An arginine, long and positively charged, sits in a loop of the target, a bacterial nucleotidyltransferase domain-containing protein. Around it, a nanobody meets a helix bearing both hydrophobic and acidic side chains. Every structure and effect on binding described here is a computed estimate, and none has been measured.

Target sequence: MAIEEAAIENEVRRVFLDRAEALRGHRILMFGSRVSGTAGPLSDFDIGVDGAEPLDLGLFYEIEEALEQLPTLHRLDWVDLNRASRKVAESARREGRVLYEA

Starting nanobody, numbered sequentially along the chain: QVQLVESGGGSVQAGGSLRLSCAASGRTFSIILAAWFRQAPGKERENVAVIDLNTGDTYYAESVKGRFTISRDNAKNTVYLQMNSLKPEDTAVYYCAALDGGLSDSTRLRNLNYWGQGTQVTVSS

The two are predicted to dock like this:
């Protein structure tokens, strides 16, 4: 379980590493059940991007497509915290784990 | 809670122009993105353009880049698609869609929260 989860996280991290220059000033958070300890084996991976301003739309949707192409059966939820509801954004910022920071 | 109504569709010769409008009504305060999609007969629905209603940032599909312009009028709760240099392959039903802010699948273009009924655009050669 931990090994499979770590492998998925490494695949996800690679998507962001490939785009490090474009992601300057932003950080990528993992949040939700995988961070709070309530995740089951089939739980989604909740991934958010945070910064002083939302990502450029082109970059955001490019990353969405890249995440969809990853070889995993898990759903990967991808959200810009500057476009999320206030409740979700505050929770993710407070409780999220940094997955990648450029 | 939000209704989207498209208008401005019709028939036009190749090389011509059309302007589509998408008027939003209802509880629009939480809408943060608007988008245009199109679907030609026998094809999958595809994104054409996206606008961030707060920042004004835009995104265009490669097939329309340089020919189409998405814009907004915040006072009217309306989004526009200016379509120039139209080609027969632009013939499709055009849909307006909008994103209500949120965490779940709401960030995916195919899972936008609200959709209009569509307006037909026909481009003859």

That arginine is the target's Arg83. It forms a salt bridge with the binder's Asp52 in CDR2 and rests against Ile32 and Leu33 in CDR1. CDR2 and CDR3 also cover the target's helix, from Leu57 to Glu68. Each design is compared with the template, the best sequence so far, and all swaps are in the binder.

## Design 1: CDR2

What is modeled first is D52I+T55I+Y59Q, and it appears to impair binding severely. In the template, Asp52 pairs with the target's Arg83, Thr55 grazes Pro54 and Tyr59 lies against Gly58. The variant has no reliable pose. Isoleucine cannot form a salt bridge, which may explain the loss, but the three swaps cannot be separated.

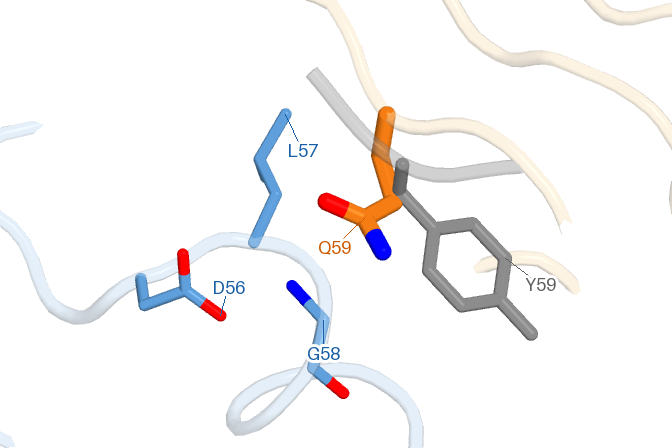
Y59Q near the target's Asp56, Leu57 and Gly58, with the old side chain gray, the new one orange and target residues blue. These views use one predicted model apiece and draw its polar contacts as dashes; the discussion ignores those that don't recur across predictions.

## Design 2: Position 51

Under I51V, predicted affinity holds steady. Isoleucine and valine at this CDR2 position both merely brush the target's Leu57, so the missing carbon seems to have contributed little. The template stays.

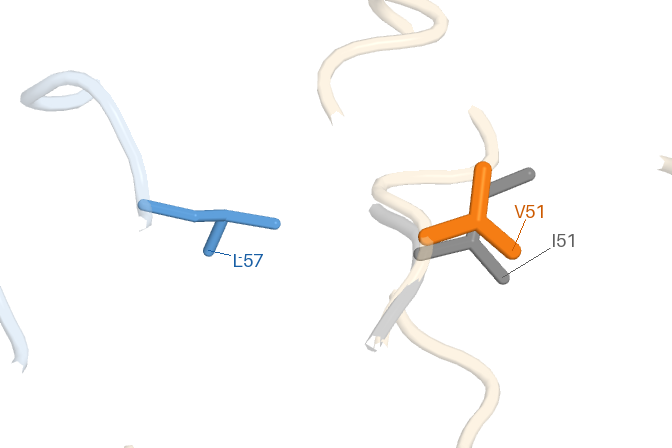
I51V beside the target's Leu57.

## Design 3: Position 33

L33R renders the binder far less sticky in the model. Leu33 lies against the target's Arg83, whereas the arginine variant finds no convincing placement. Leucine suits the hydrocarbon stem of Arg83, and a longer, positive side chain probably brings both crowding and repulsion.

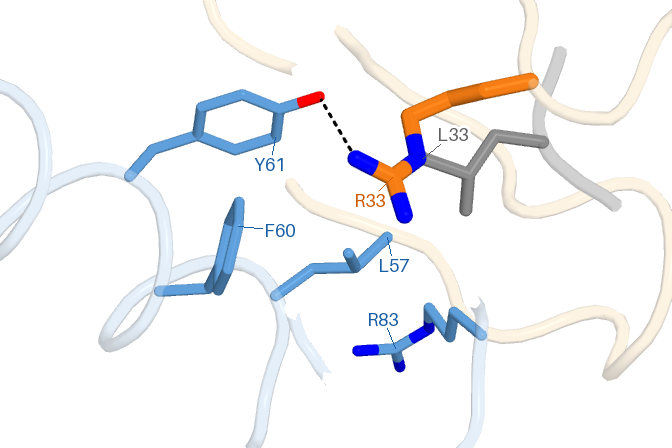
L33R among the target's Leu57, Phe60, Tyr61 and Arg83.

## Design 4: CDR1 and CDR3

Introduce L33V+G102F+L109D and the prediction shows no real shift in binding. Val33 keeps only a light touch on the target's Arg83. Position 102 loses its faint contact with Ser85, and position 109 its packing on Tyr61.

The binder moves, separating Tyr59 from the target's Gly58 and Arg108 from Glu64 and Glu68. Its Arg110 gains a salt bridge to Asp77, though near the like charge of Arg75. The rearrangement may offset the losses, and the template stands.

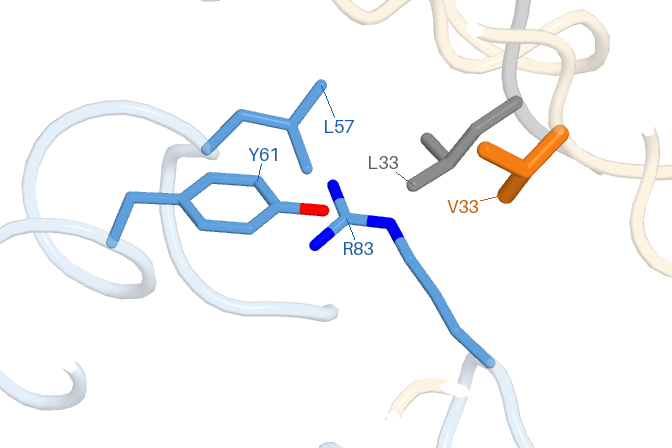
L33V near the target's Leu57, Tyr61 and Arg83.

## Design 5: Position 108

The computed affinity of the R108K variant, set against the template, comes out even. Arg108 in CDR3 leans on the target's Glu64 and forms a salt bridge with Glu68. Lysine still leans on Glu64 but exchanges the bridge for a hydrogen bond to the Leu76 backbone, apparently at little cost.

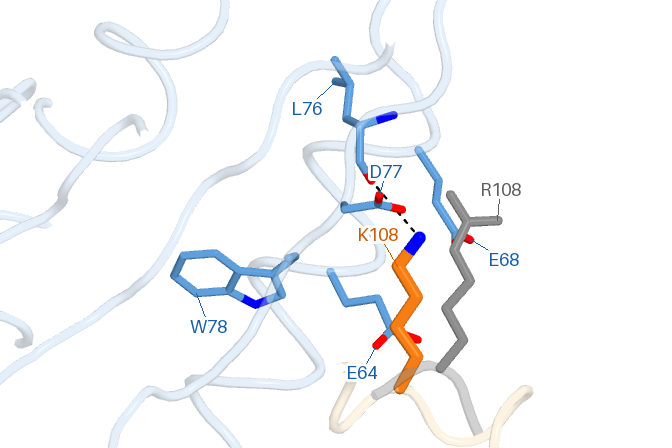
R108K with the target's Glu64, Glu68, Leu76, Asp77 and Trp78.

## Design 6: Position 108 again

With R108P, the binder is predicted to bind about as strongly as the template. Proline gives up the target's Glu64 and Glu68 and settles against Val79, while the binder's Tyr59 leaves Gly58. Positive charge at position 108 therefore seems dispensable, even beside two glutamates. The template keeps Arg108.

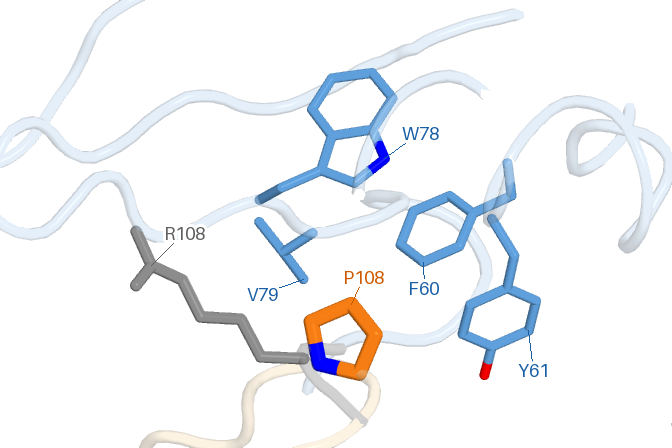
R108P near the target's Phe60, Tyr61, Trp78 and Val79, with the old binder laid onto the new pose.

## Design 7: Position 105

Modeled next is D105Q, which appears to leave binding unaffected. Asp105 in CDR3 only skims the target's Asp77, while the longer, neutral glutamine lies against Val88. The new contact brings no evident advantage, and the swap is not kept.

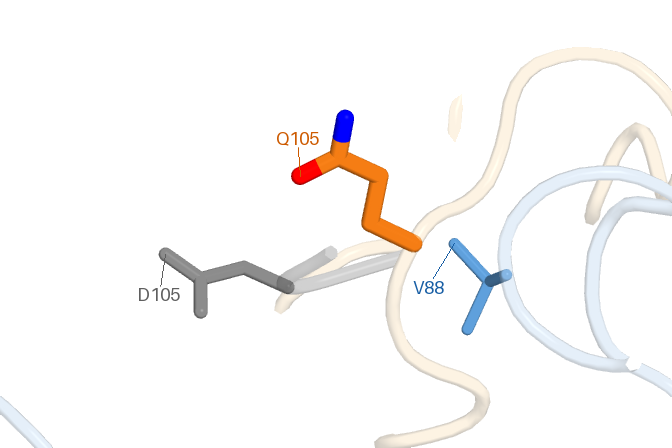
D105Q beside the target's Val88, with the old binder laid onto the new pose.

## Design 8: Positions 33 and 105

Under L33Y+D105G, expected affinity goes down. Tyr33 keeps the contact with the target's Arg83 and also reaches Leu57. Gly105 brushes Val79 and Val88 instead of Asp77. The binder's Thr107 gains packing on Ala84, but its Arg108 approaches the positive Arg75. That repulsion, the tyrosine's bulk or the glycine's flexibility could each outweigh the added packing.

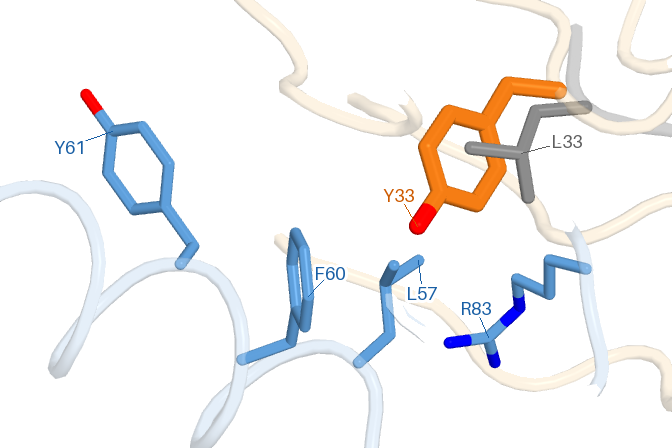
L33Y among the target's Leu57, Phe60, Tyr61 and Arg83.

## Design 9: Positions 59 and 103

Y59G+L103V leaves the modeled binder no more or less sticky. Without the ring that rested on the target's Gly58, position 59 only grazes Leu57 and Gly58. Neither residue at CDR3 position 103 makes a lasting contact.

The pose changes, and the binder's Ile32, Leu33 and Asp52 all release Arg83, while its Asp57 takes over the salt bridge. One acid seems able to stand in for another, but the template is unchanged.

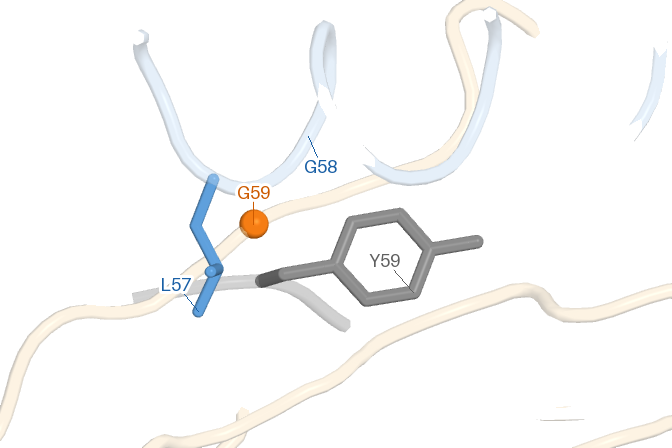
Y59G beside the target's Leu57 and Gly58.

## Design 10: Positions 33, 57 and 108

Introduce L33F+D57Y+R108T and the result is a steep decline in predicted binding. No dependable pose emerges. The swaps disturb Leu33's packing on the target's Arg83, Arg108's hold on the glutamates, and Asp57 in CDR2, which lies on Leu57 and hydrogen-bonds to its backbone despite the nearby negative Asp56. Two new rings may crowd the interface, though no swap can be singled out.

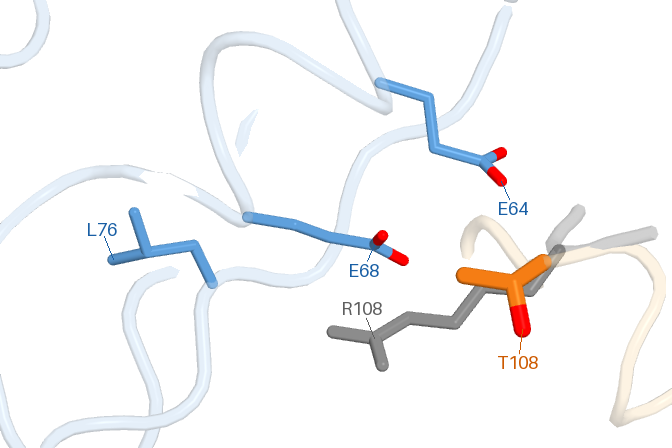
R108T near the target's Glu64, Glu68 and Leu76, with the variant laid onto the earlier design's pose.

## Design 11: Positions 33 and 108

The predicted affinity of L33T+R108F comes out far behind the template's, and its placement is uncertain. Threonine offers less hydrophobic surface to the target's Arg83 than leucine does, and phenylalanine puts a bulky nonpolar ring where arginine met Glu64 and Glu68. Either mismatch could be responsible.

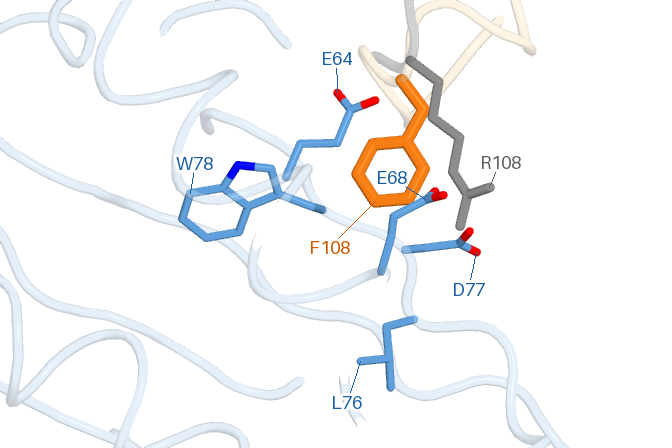
R108F with the target's Glu64, Glu68, Leu76, Asp77 and Trp78.

## Design 12: Positions 59 and 103 again

Evaluated with Y59W+L103I, the binder is expected to match the template. Tryptophan covers the target's Gly58 as tyrosine did, and Ile103 gains a faint touch on Ser85. The binder's Thr107 also meets Ala84, and its Arg110 bridges to Glu64, without evident benefit. Position 59 appears to accept very different sizes. Neither swap is carried forward.

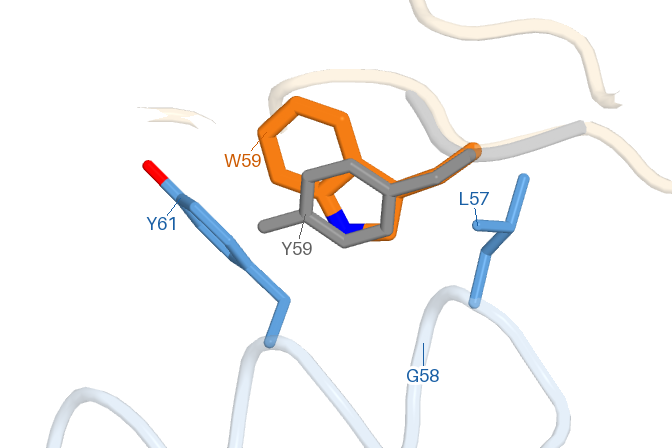
Y59W beside the target's Leu57, Gly58 and Tyr61.

## Design 13: CDR2 and CDR3

The model of V50Y+D105H+T107L suggests badly impaired binding, with no trustworthy pose. In the template, Val50 in CDR2 nestles against the target's Leu57 and Tyr61, Thr107 in CDR3 against Phe60 and Val79, and Asp105 skims Asp77. All three replacements are larger, so crowding is plausible, although its source is unresolved.

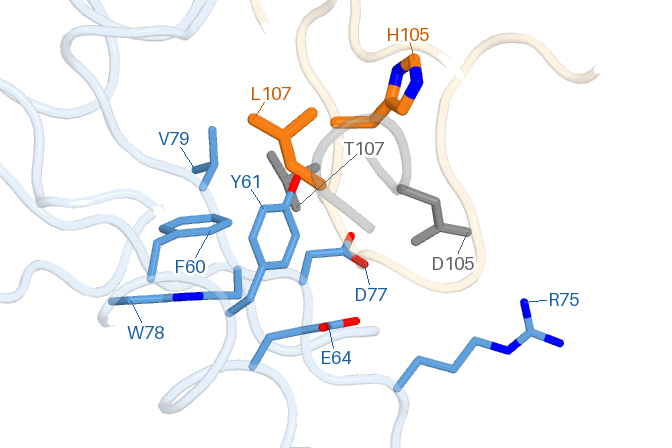
T107L and D105H near the target's Phe60, Tyr61, Glu64, Arg75, Asp77, Trp78 and Val79.

## Design 14: Positions 33, 50 and 102

Under L33Y+V50R+G102M, computed affinity falls sharply. The complex is too uncertain to yield new contacts. Arginine replaces the valine that sat on the target's Leu57 and Tyr61, a hydrophobic patch ill suited to a charge. Added bulk at position 33, by Arg83, and position 102, by Ser85, may contribute too.

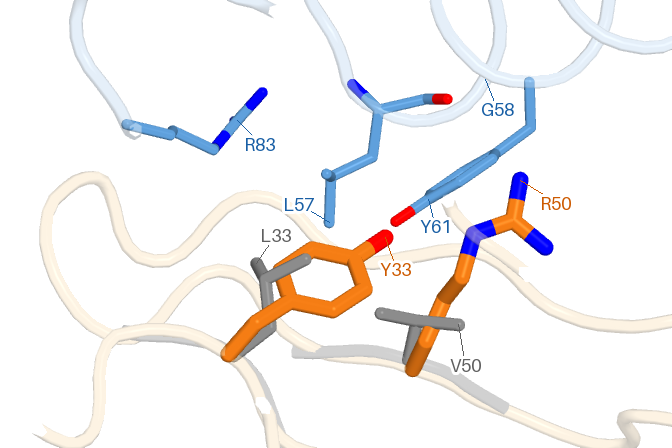
L33Y and V50R near the target's Leu57, Gly58, Tyr61 and Arg83, with the variant laid onto the earlier design's pose.

## Design 15: Positions 102 and 108

G102A+R108S makes the binder stickier, according to the prediction. Alanine brushes the target's Ser85 just as glycine did. Serine drops arginine's packing on Glu64 and salt bridge to Glu68, and hydrogen-bonds to Glu64 instead. A short hydroxyl side chain may fit more neatly, and alanine may steady CDR3, but neither swap is tested alone. This design becomes the template.

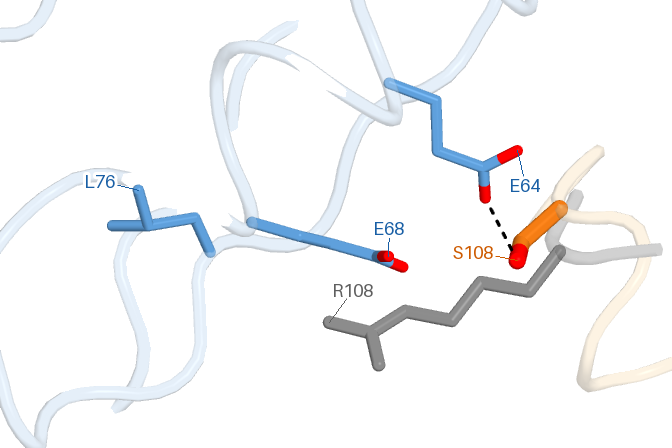
R108S beside the target's Glu64, Glu68 and Leu76.

## Design 16: Positions 32 and 57

Introduce I32K+D57R and modeled binding declines. Lys32 scarcely reaches the target's Arg83, where isoleucine packed. Arg57 removes the like-charge pairing with Asp56 but loses the hydrogen bond to the Leu57 backbone and most of the packing there. These losses, or extra positive charge near Arg83, seem to outweigh the relief.

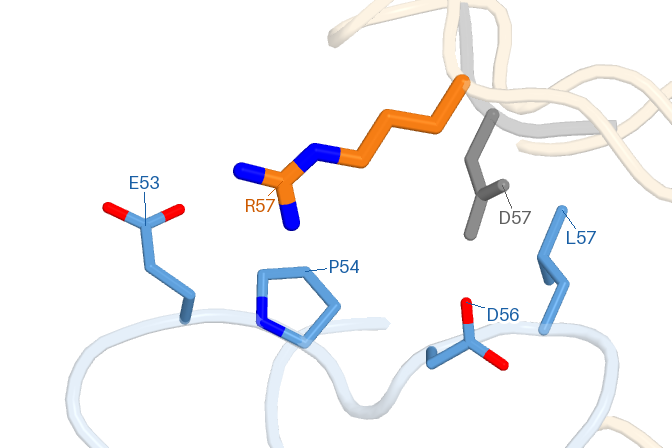
D57R near the target's Glu53, Pro54, Asp56 and Leu57.

## Design 17: Position 32

Set against the template, the I32V variant comes out ahead in predicted affinity. Valine touches the target's Arg83 more lightly than isoleucine, while the binder's Thr107 gains packing on Ala84. That contact also appears in designs 8 and 12, which do not improve, so the contacts leave the gain largely unexplained. The template takes on Val32.

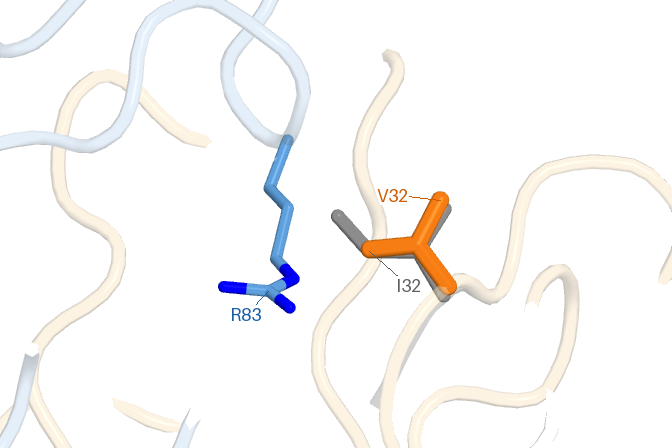
I32V beside the target's Arg83.

## Design 18: Positions 52 and 108

With D52F+S108P, the binder is computed to bind far more weakly than the template. Phe52 lies against the target's Leu57 and Arg83 but cannot keep the salt bridge, and Pro108 loses the hydrogen bond to Glu64.

The binder shifts, parting Leu33 from Arg83, Val50 from Leu57 and Asp57 from Asp56, while its Leu109 backbone gains a hydrogen bond to Glu64. Proline is tolerated in design 6, so suspicion falls on losing Asp52, although here proline displaces serine rather than arginine.

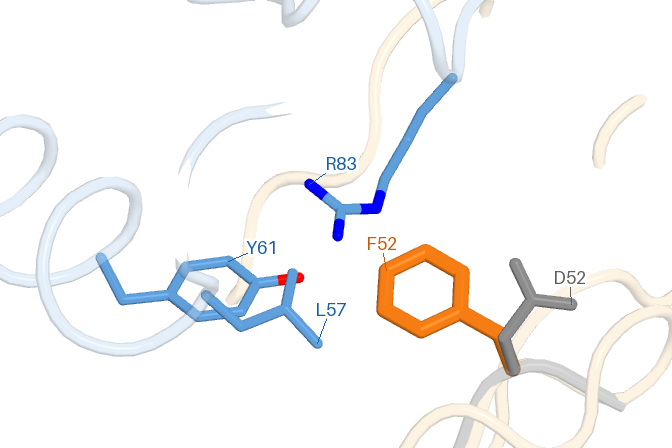
D52F among the target's Leu57, Tyr61 and Arg83, with the old binder laid onto the new pose.

## Design 19: Positions 33, 101 and 107

What is modeled here is L33I+G101S+T107I, and it appears to enhance binding. Leu33 in the current template packs against the target's Leu57 and Arg83, whereas Ile33 only brushes Leu57. Gly101 in CDR3 has a backbone hydrogen bond with Ser85, which gives way to light contacts of Ser101 with Arg83 and Ser85.

Ile107 retains threonine's backbone hydrogen bond to Tyr61 and its packing on Arg83. It loses Ala84 and the hydrogen bond to the Asp80 backbone, but gains Phe60. Elsewhere, the binder's Ser106 gains a hydrogen bond to the Trp78 backbone, Ser104 loses its backbone bond to Ser85, and Arg110 stops packing on Glu68. Hydrophobic cover for Phe60 is a plausible benefit, though the three swaps share the credit and all are kept.

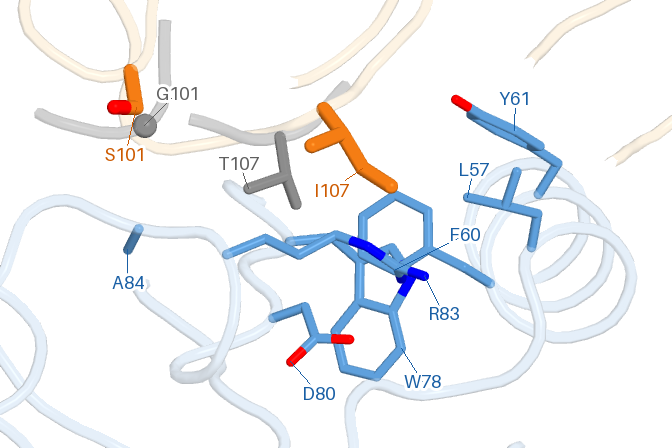
T107I and G101S near the target's Leu57, Phe60, Tyr61, Trp78, Asp80, Arg83 and Ala84.

## What the target asks of a binder

The best design overall is design 19, which carries I32V+L33I+G101S+G102A+T107I+R108S. It is predicted to bind far better than the starting nanobody, with a confidently modeled interface.

Final sequence: QVQLVESGGGSVQAGGSLRLSCAASGRTFSIVIAAWFRQAPGKERENVAVIDLNTGDTYYAESVKGRFTISRDNAKNTVYLQMNSLKPEDTAVYYCAALDSALSDSISLRNLNYWGQGTQVTVSS

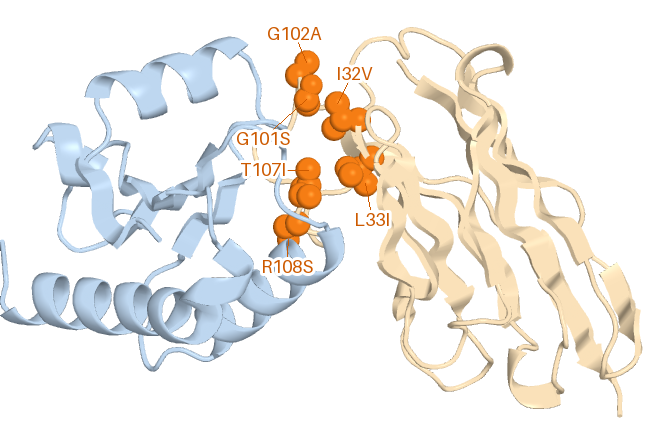
The final complex, with the target pale blue, the binder pale orange and side chains that differ from the start as orange spheres.

The predictions favor an acidic partner for the target's Arg83, supplied by Asp52, with modest aliphatic side chains nearby at binder positions 32 and 33. They also favor hydrophobic cover for the helix: Val50 and Tyr59 on Leu57 and Tyr61, Leu109 on Tyr61, and Ile107 on Phe60. Positions 59 and 109 appear negotiable when the pose adjusts.

Short polar side chains complete the fit. The binder's Asp57 and Ser106 hydrogen-bond to the backbone of the target's Leu57 and Trp78, respectively, and Ser108 to Glu64. The binder's Arg110 supplies the salt bridge to Glu68, and Asp105 rests on Val88.

The clearest thing to avoid is arginine at position 33. On evidence from combined swaps only, the predictions also disfavor aromatic rings there, bulky residues at 50, hydrophobic replacements for Asp52, and positive charges at 32 and 57. Throughout, extra contacts alone are a poor guide to predicted affinity.